# Editing a minibinder against a putative NUDIX hydrolase

The target is a putative NUDIX hydrolase.

Target sequence: MSVKNFVRVIIQNEKGELLVIFEKKWNCWVFPGGKIEPNEAPLEAAKREAFEETNLVIEDLEIVAEKVFSGKNQSCIGYLVKVNRYSGEVKNKELEKIADIKFKQIDYEFAVNRLFYAIEF

Starting binder: MSEEKRIEIAKALVEILRKFISEDKDLEDVSIASFAEMQRLGVSFEQEEKIVQILFEHVDDIDDDIAEKIIKILEQ

Here is the predicted structure of the unmutated complex.
């Protein structure tokens, strides 16, 4: 079983809302991101995934959290990356994998500590 | 939380592990799917982390003890 580390990015707009995508395979909202490829640094993966999924060019990146996921015979590291500057217009560039993309009001501490999907009722 | 609800939660989480094995998903998939399910079912944040660690320790060795361990955490 191949195990790759992964990255998730926090992209915040002028209203303080965080960018989230609805991943079809998990049926929930998550931050943009994905697996880190061989020989790719976490911040480079963040830039690639954000563009591939959302069309945004992100810059001025900072790793704000790391979490080690350890099983019996495997482990991986998740990196949470704060984005301090971005440009471009949000577009869903992976229609077969992503059902929706939008900015939502989400508490920052909640975001850092959890996987997100929008259950706002 | 009722005992019936705790059993429901434990069963759902074990099924996530079974899917992990059958669909060649990795630890990220287990984490995201289990966290989403626990949030939907009202599991506390402190309990979530303990339960996810139990799931990770059993990704290669699914047995009946997993559900019991999860229920025990939910009783705390």
């Amino acid at each position: 079983m191949s195990v790759k580390n992964f990255v998730r990015v926090i992209i915040q707009n002028e209203k303080g809302e965080l960018l989230v995508i609805f991943e079809k395979k998990w049926n929930c909202w998550v931050f943009p991101g994905g697996k880190i490829e061989p020989n790719e640094a976490p911040l480079e993966a963040a830039k690639r995934e954000a563009f591939e999924e959302t069309n945004l060019v992100i810059e001025d990146l900072e790793i704000v959290a790391e979490k080690v996921f350890s099983g019996k015979n495997q482990s991986c590291i998740g990196y949470l990356v704060k984005v301090n500057r971005y440009s471009g217009e949000v577009k869903n560039k992976e229609l077969e994998k992503i059902a929706d993309i939008k900015f939502k009001q989400i508490d920052y501490e909640f975001a850092v500590n959890r996987l997100f999907y929008a259950i706002e009722f | 939380m009722s005992e019936e609800k705790r059993i429901e939660i434990a069963k759902a989480l074990v099924e996530i592990l079974r899917k992990f094995i059958s669909e060649d998903k990795d630890l990220e998939d287990v984490s995201i799917a289990s966290f989403a399910e626990m949030q939907r079912l009202g599991v506390s944040f402190e309990q979530e982390e303990k339960i996810v660690q139990i799931l990770f320790e059993h990704v290669d060795d699914i047995d009946d003890d997993i559900a019991e361990k999860i229920i025990k955490i939910l009783e705390q």

All structures and binding outcomes here are computed predictions, with no laboratory measurement behind them.

## 1. E49->M + F56->Y

Problem: What happens when the binder's third helix takes E49->M + F56->Y?

Solution: The variant comes out level with the start in the prediction, so the start remains the current lead. Y56 lies against target F69 and S70 as F56 does, suggesting room for the hydroxyl. E49 has no lasting partner, and M49 only grazes target K67.

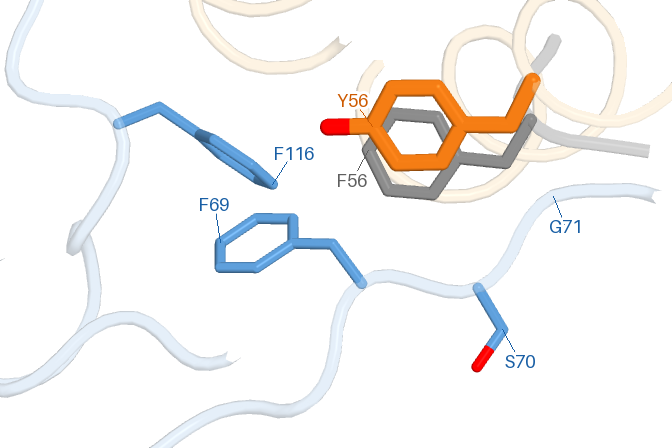
F56->Y beside target F69, S70, G71 and F116, with the old side chain gray, the new one orange and target residues blue. In every panel, a dashed line is a polar contact in that particular model; the text follows the consensus of the predictions, so the two can differ.

## 2. K25->L + E28->Q

Problem: How does the binder fare when K25->L + E28->Q removes two charges?

Solution: The prediction is a tie, and neither edit is kept. Q28 still meets target F6, but a hydrogen bond to R8 replaces the salt bridges to target R8 and K35. Binder L25 and A33 gain contact with target W26, which may offset that loss.

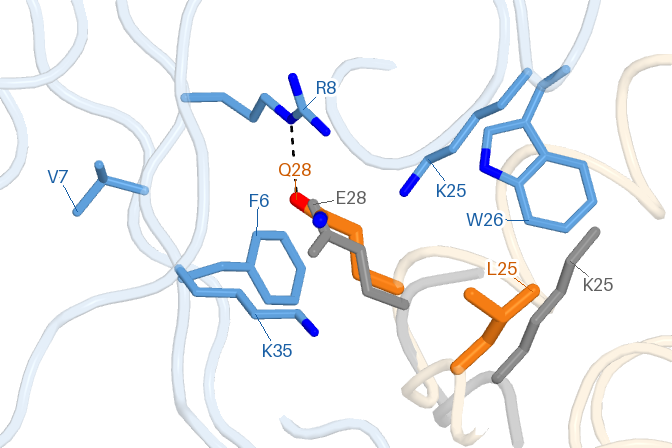
K25->L + E28->Q among target F6, R8, K25, W26 and K35.

## 3. F45->D + Q53->T

Problem: Where does F45->D + Q53->T, which shortens two side chains in helix 3, leave the design?

Solution: It finishes level, and the lead is unchanged. D45 forms a salt bridge with target R114, where F45 offered a ring; arginine can partner either. T53 gives up the hydrogen bond to the target's S70 backbone, while binder F20 picks up target W26.

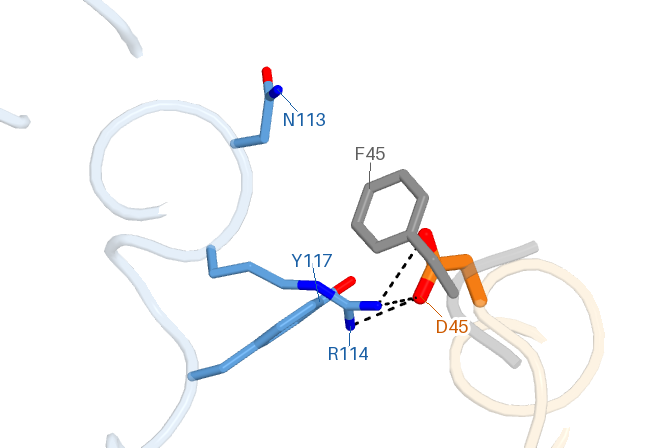
F45->D with target N113, R114 and Y117.

## 4. F20->T + Q39->L

Problem: What follows from F20->T + Q39->L, making one site more polar and the other less?

Solution: Predicted binding hardly moves, so the start stays. T20 loses only a faint touch on target Q74, and position 39 shifts from target Y117 to E120, apparently an even trade.

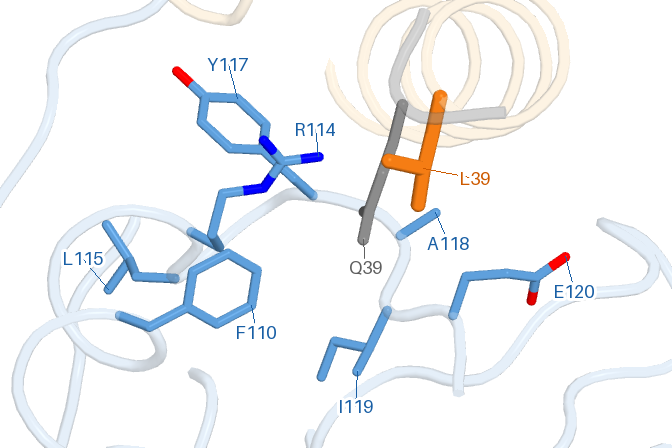
Q39->L near target R114, Y117, A118 and E120.

## 5. D29->M + S31->I

Problem: How does a more hydrophobic helix 2, with D29->M + S31->I, compare?

Solution: The variant draws level and is set aside. I31 adds target F6 to the F69 contact that serine makes. M29 stays against target W26 but loses the hydrogen bond to it and the salt bridge to target K25. Binder L27 also leaves target F69 and S70, and E28 loses target K35, so gains and losses may cancel.

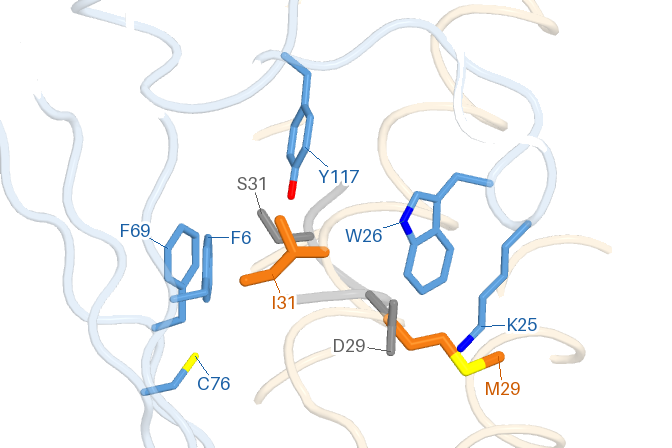
D29->M + S31->I among target F6, K25, W26 and F69.

## 6. F45->Q + D60->N

Problem: What do the two amides of F45->Q + D60->N do?

Solution: They leave the prediction about where it was, and neither is retained. Q45 merely brushes target N113 and R114. N60 loses aspartate's hydrogen bond to target N73 and only skims that loop. Neither original contact seems essential in the starting design.

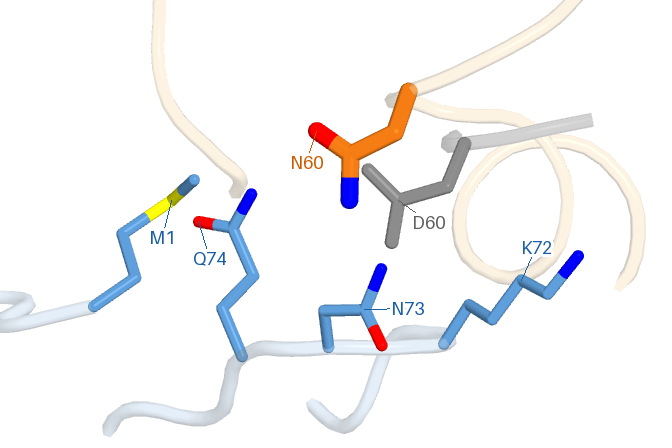
D60->N beside target M1, K72, N73 and Q74.

## 7. F45->L + E49->D

Problem: Does size matter in F45->L + E49->D, which shrinks a hydrophobic residue and an acid?

Solution: The result is even, leaving the lead as it is. L45 rests against target R114 much as phenylalanine does, so that contact appears not to need a ring. Neither acid at position 49 engages the target steadily.

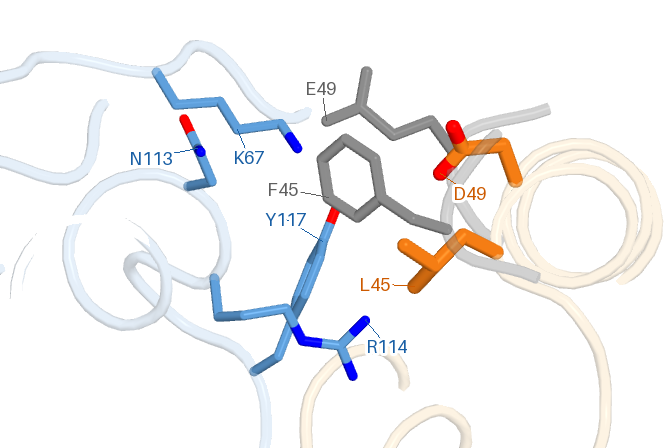
F45->L + E49->D with target K67, N113, R114 and Y117.

## 8. F20->V + F45->Y

Problem: What comes of replacing two phenylalanines through F20->V + F45->Y?

Solution: The variant is neither ahead nor behind in the prediction, and is not adopted. Y45 reaches target F110 as well as R114. Binder V20 and A33 meet target W26, and binder R40 hydrogen-bonds to its backbone. The contacts do not explain why these additions bring no gain.

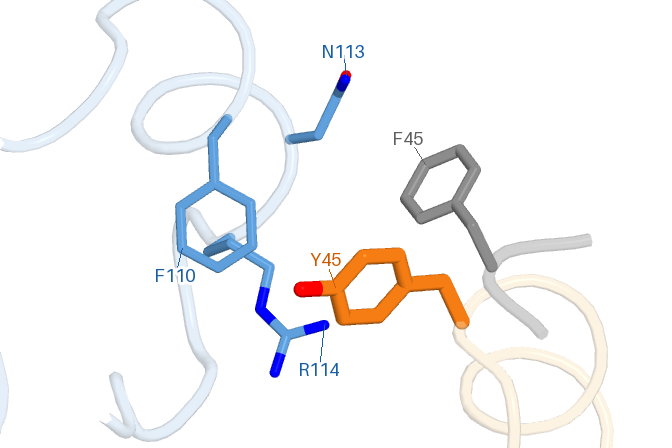
F45->Y near target F110, N113 and R114.

## 9. L27->W + F35->M

Problem: In helix 2, L27->W + F35->M adds one aromatic residue and removes another. Which way does it go?

Solution: It comes out ahead in the prediction and becomes the current lead. L27 lies across target F69, S70 and Q74 through C76; W27 keeps F69 and C76 and makes a backbone-to-backbone hydrogen bond with target S2. M35 settles against target F116 and Y117, whereas F35 scarcely reaches the surface.

Binder I21 and D26 also gain contacts at the target's N terminus, while D60 stops leaning on target N73. A bulkier ring and a more flexible side chain may seat the helix better, though their contributions cannot be separated.

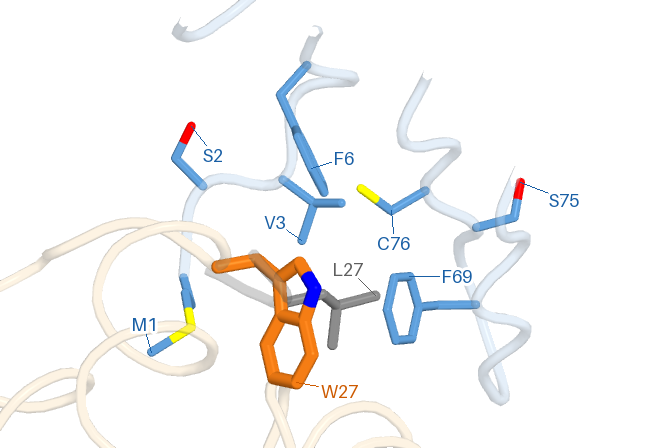
L27->W among target M1, S2, V3, F69 and C76.

## 10. Q53->D + F56->L

Problem: With W27 and M35 in place, what is the effect of Q53->D + F56->L?

Solution: The variant falls behind in the prediction and is dropped. In the current lead, F56 nestles among target V3, F69, S70, G71, Q74, S75 and C76. The smaller L56 keeps only F69. D53 loses the hydrogen bond to the target's S70 backbone, and binder F45, V52 and D60 also lose contacts. W27 spreads further, but apparently cannot make up for a looser helix 3.

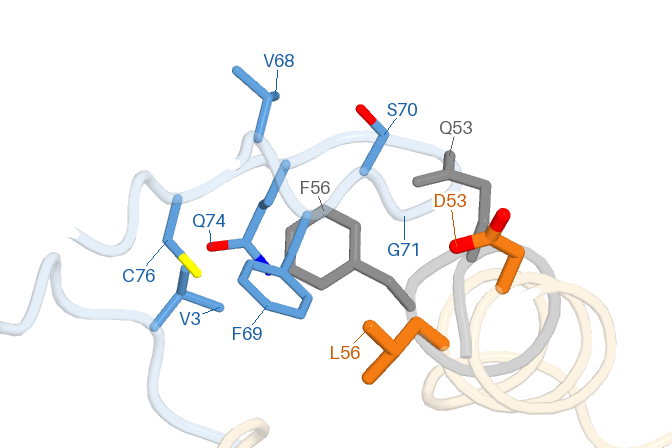
Q53->D + F56->L with target V3, F69, S70, G71, Q74 and C76.

## 11. W27->F + F56->L

Problem: What if that leucine arrives as part of W27->F + F56->L?

Solution: This pair comes out level, and the lead stands. L56 again holds only target F69. F27 lacks the backbone bond to target S2, but covers target M1, V3, F69, S70, G71, Q74 and C76. That includes most of the surface F56 vacates, suggesting that one phenyl ring can stand in for the other.

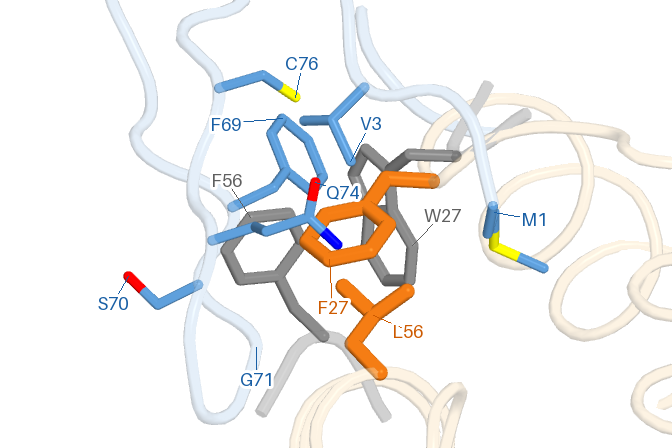
W27->F + F56->L among target M1, V3, F69, S70, G71, Q74 and C76.

## 12. D26->V + E57->S

Problem: How does the binder respond when D26->V + E57->S takes away two acids?

Solution: It comes out behind in the prediction, so both acids stay. V26 still touches target S2 and K35 but cannot form aspartate's salt bridge with K35. Position 57 is peripheral before and after. The lost charge pair is the likelier cause, despite a new hydrogen bond from binder Q53 to the target's V68 backbone, but neither edit is tested alone.

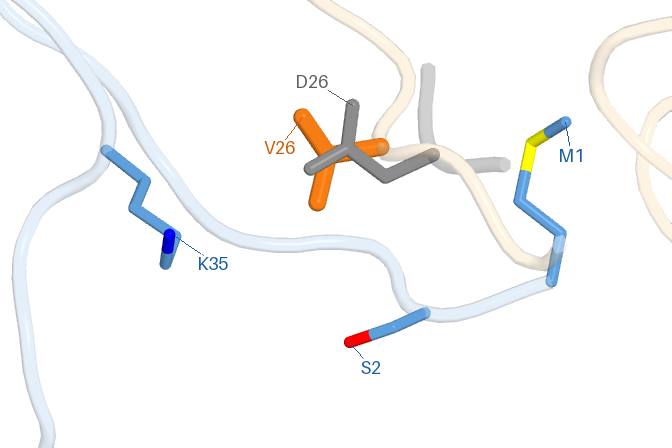
D26->V beside target M1, S2 and K35.

## 13. S31->I + A36->Y

Problem: What happens when S31->I + A36->Y enlarges two small residues in helix 2?

Solution: The prediction puts this variant ahead, making it the current lead. S31 has no stable partner in the previous lead, whereas I31 contacts target F69 and Y117. Position 36 moves from target C28 to F121. Binder I32 gains target Y117 and A118, and Q39 gains target F121, although some contacts with target M1 and S2 disappear.

The larger side chains plausibly cover the target's aromatic C-terminal stretch better. S31->I also appears in the tied variant 5, but with a different companion and background, so neither edit earns sole credit.

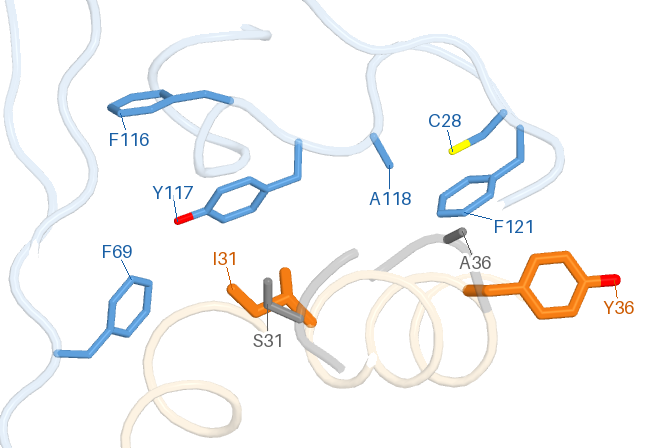
S31->I + A36->Y among target C28, F69, Y117, A118 and F121.

## 14. M35->V + E57->Q

Problem: With I31 and Y36 carried forward, where does M35->V + E57->Q land?

Solution: It lands ahead in the prediction, and both edits join the lead. M35 now touches target Y117 and A118; V35 instead meets Y117 and F121, perhaps because a compact side chain fits well against those rings. Q57, like glutamate, only skims target S70 through K72. Binder Q53 switches its hydrogen bond from the target's S70 backbone to that of V68 and gains F69, so part of the benefit may be indirect.

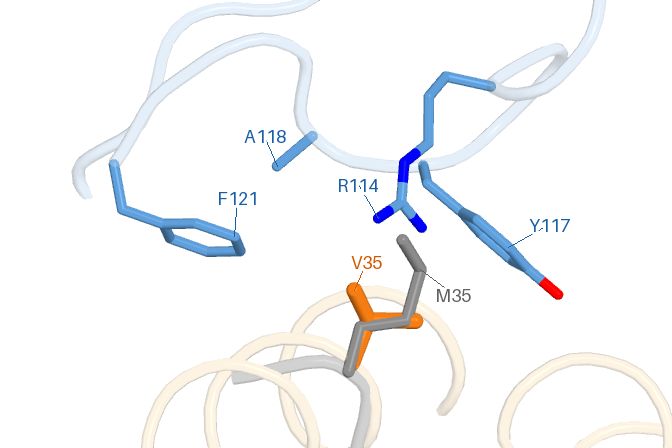
M35->V with target R114, Y117, A118 and F121.

## 15. Q39->L + F56->L

Problem: How do the two leucines of Q39->L + F56->L compare with the current lead?

Solution: They come out behind in the prediction and are discarded. L39 preserves glutamine's contact with target F121, but L56 retains only target F69 from the broad patch under F56. Binder W27 gains target M1 while leaving F69 and C76. Poorer coverage of that patch is a reasonable explanation.

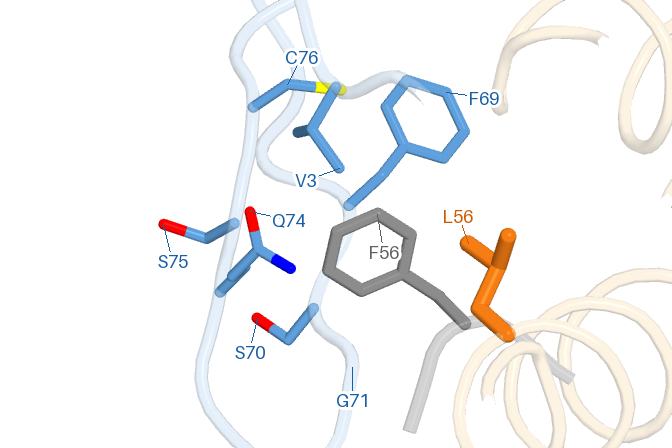
F56->L among target V3, F69, S70, G71, Q74, S75 and C76.

## 16. K25->L + Y36->G

Problem: What does K25->L + Y36->G, editing a binder loop and helix 2, bring?

Solution: The variant comes out far behind in the prediction, and the lead holds. Binder position 25 has little target contact either way. G36 hardly reaches target F121, which tyrosine rests against, and binder E28, V30 and I32 lose target W26, M1 and A118, respectively.

Glycine removes the ring and tends to destabilize helices, so it is the stronger suspect, especially as K25->L is tolerated in variant 2. The paired edits leave that an inference.

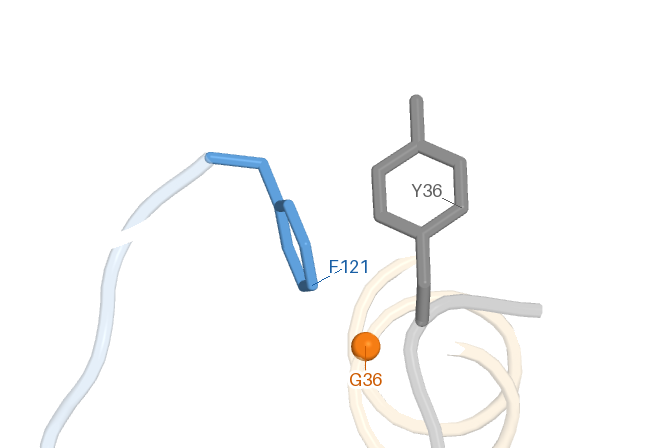
Y36->G beside target F121.

## 17. F20->V + F56->L

Problem: What results when F20->V + F56->L exchanges two rings for branched side chains?

Solution: The prediction places it behind, and neither edit is kept. V20 sits more firmly on target M1, but L56 again keeps only target F69. Binder Y36 also loses target F121, and I32 loses target A118. Extra contacts at the target's N terminus seem insufficient compensation.

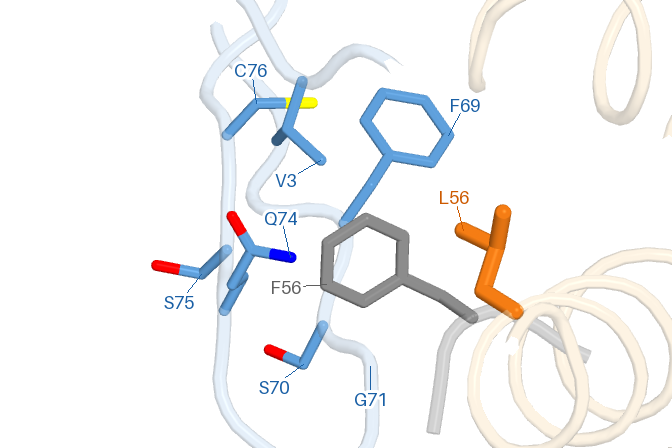
F56->L with target V3, F69, S70, G71 and Q74 through C76.

## The final design

The best design is variant 14, which comes out far ahead of the start in the prediction and has a confidently modelled interface. Its net edits are L27->W + S31->I + F35->V + A36->Y + E57->Q.

Final sequence: MSEEKRIEIAKALVEILRKFISEDKDWEDVIIASVYEMQRLGVSFEQEEKIVQILFQHVDDIDDDIAEKIIKILEQ

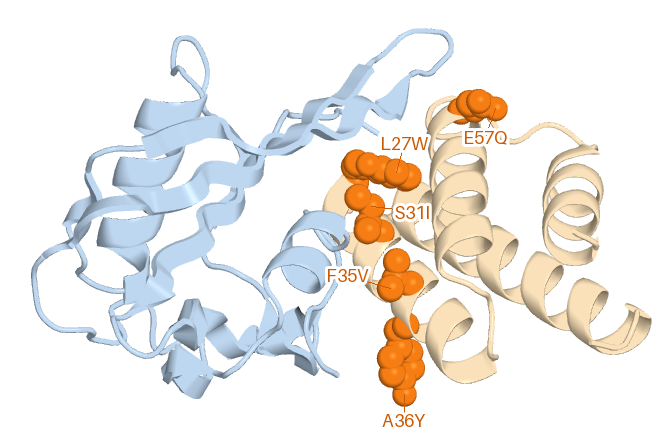
The whole final complex, with the target pale blue, the binder pale orange and side chains that differ from the start as orange spheres.

## What this target wants from a binder

The predictions favor covering two target patches. Around target F69 and C76, they favor aromatic residues at binder positions 27 and 56, with F56 reaching most broadly. Along target Y117, A118 and F121, they favor a hydrophobic face on helix 2, made of branched I31, I32 and V35 and aromatic Y36. Because the edits come in pairs, these combinations are better supported than any single residue.

Polar contacts surround the patches in the model. Binder D26, E28, D29, E48, E49 and D63 pair with target K35, R8, K25, R114, K67 and K72, respectively, while binder Q53 hydrogen-bonds to the target backbone. Binder position 45 accepts varied chemistry, at least in the starting design.

The predictions argue against glycine at binder position 36 and, more tentatively, against removing the acid at 26. They also favor keeping a ring at 56: every variant with leucine there falls behind, except the one in which F27 takes over much of the same target surface.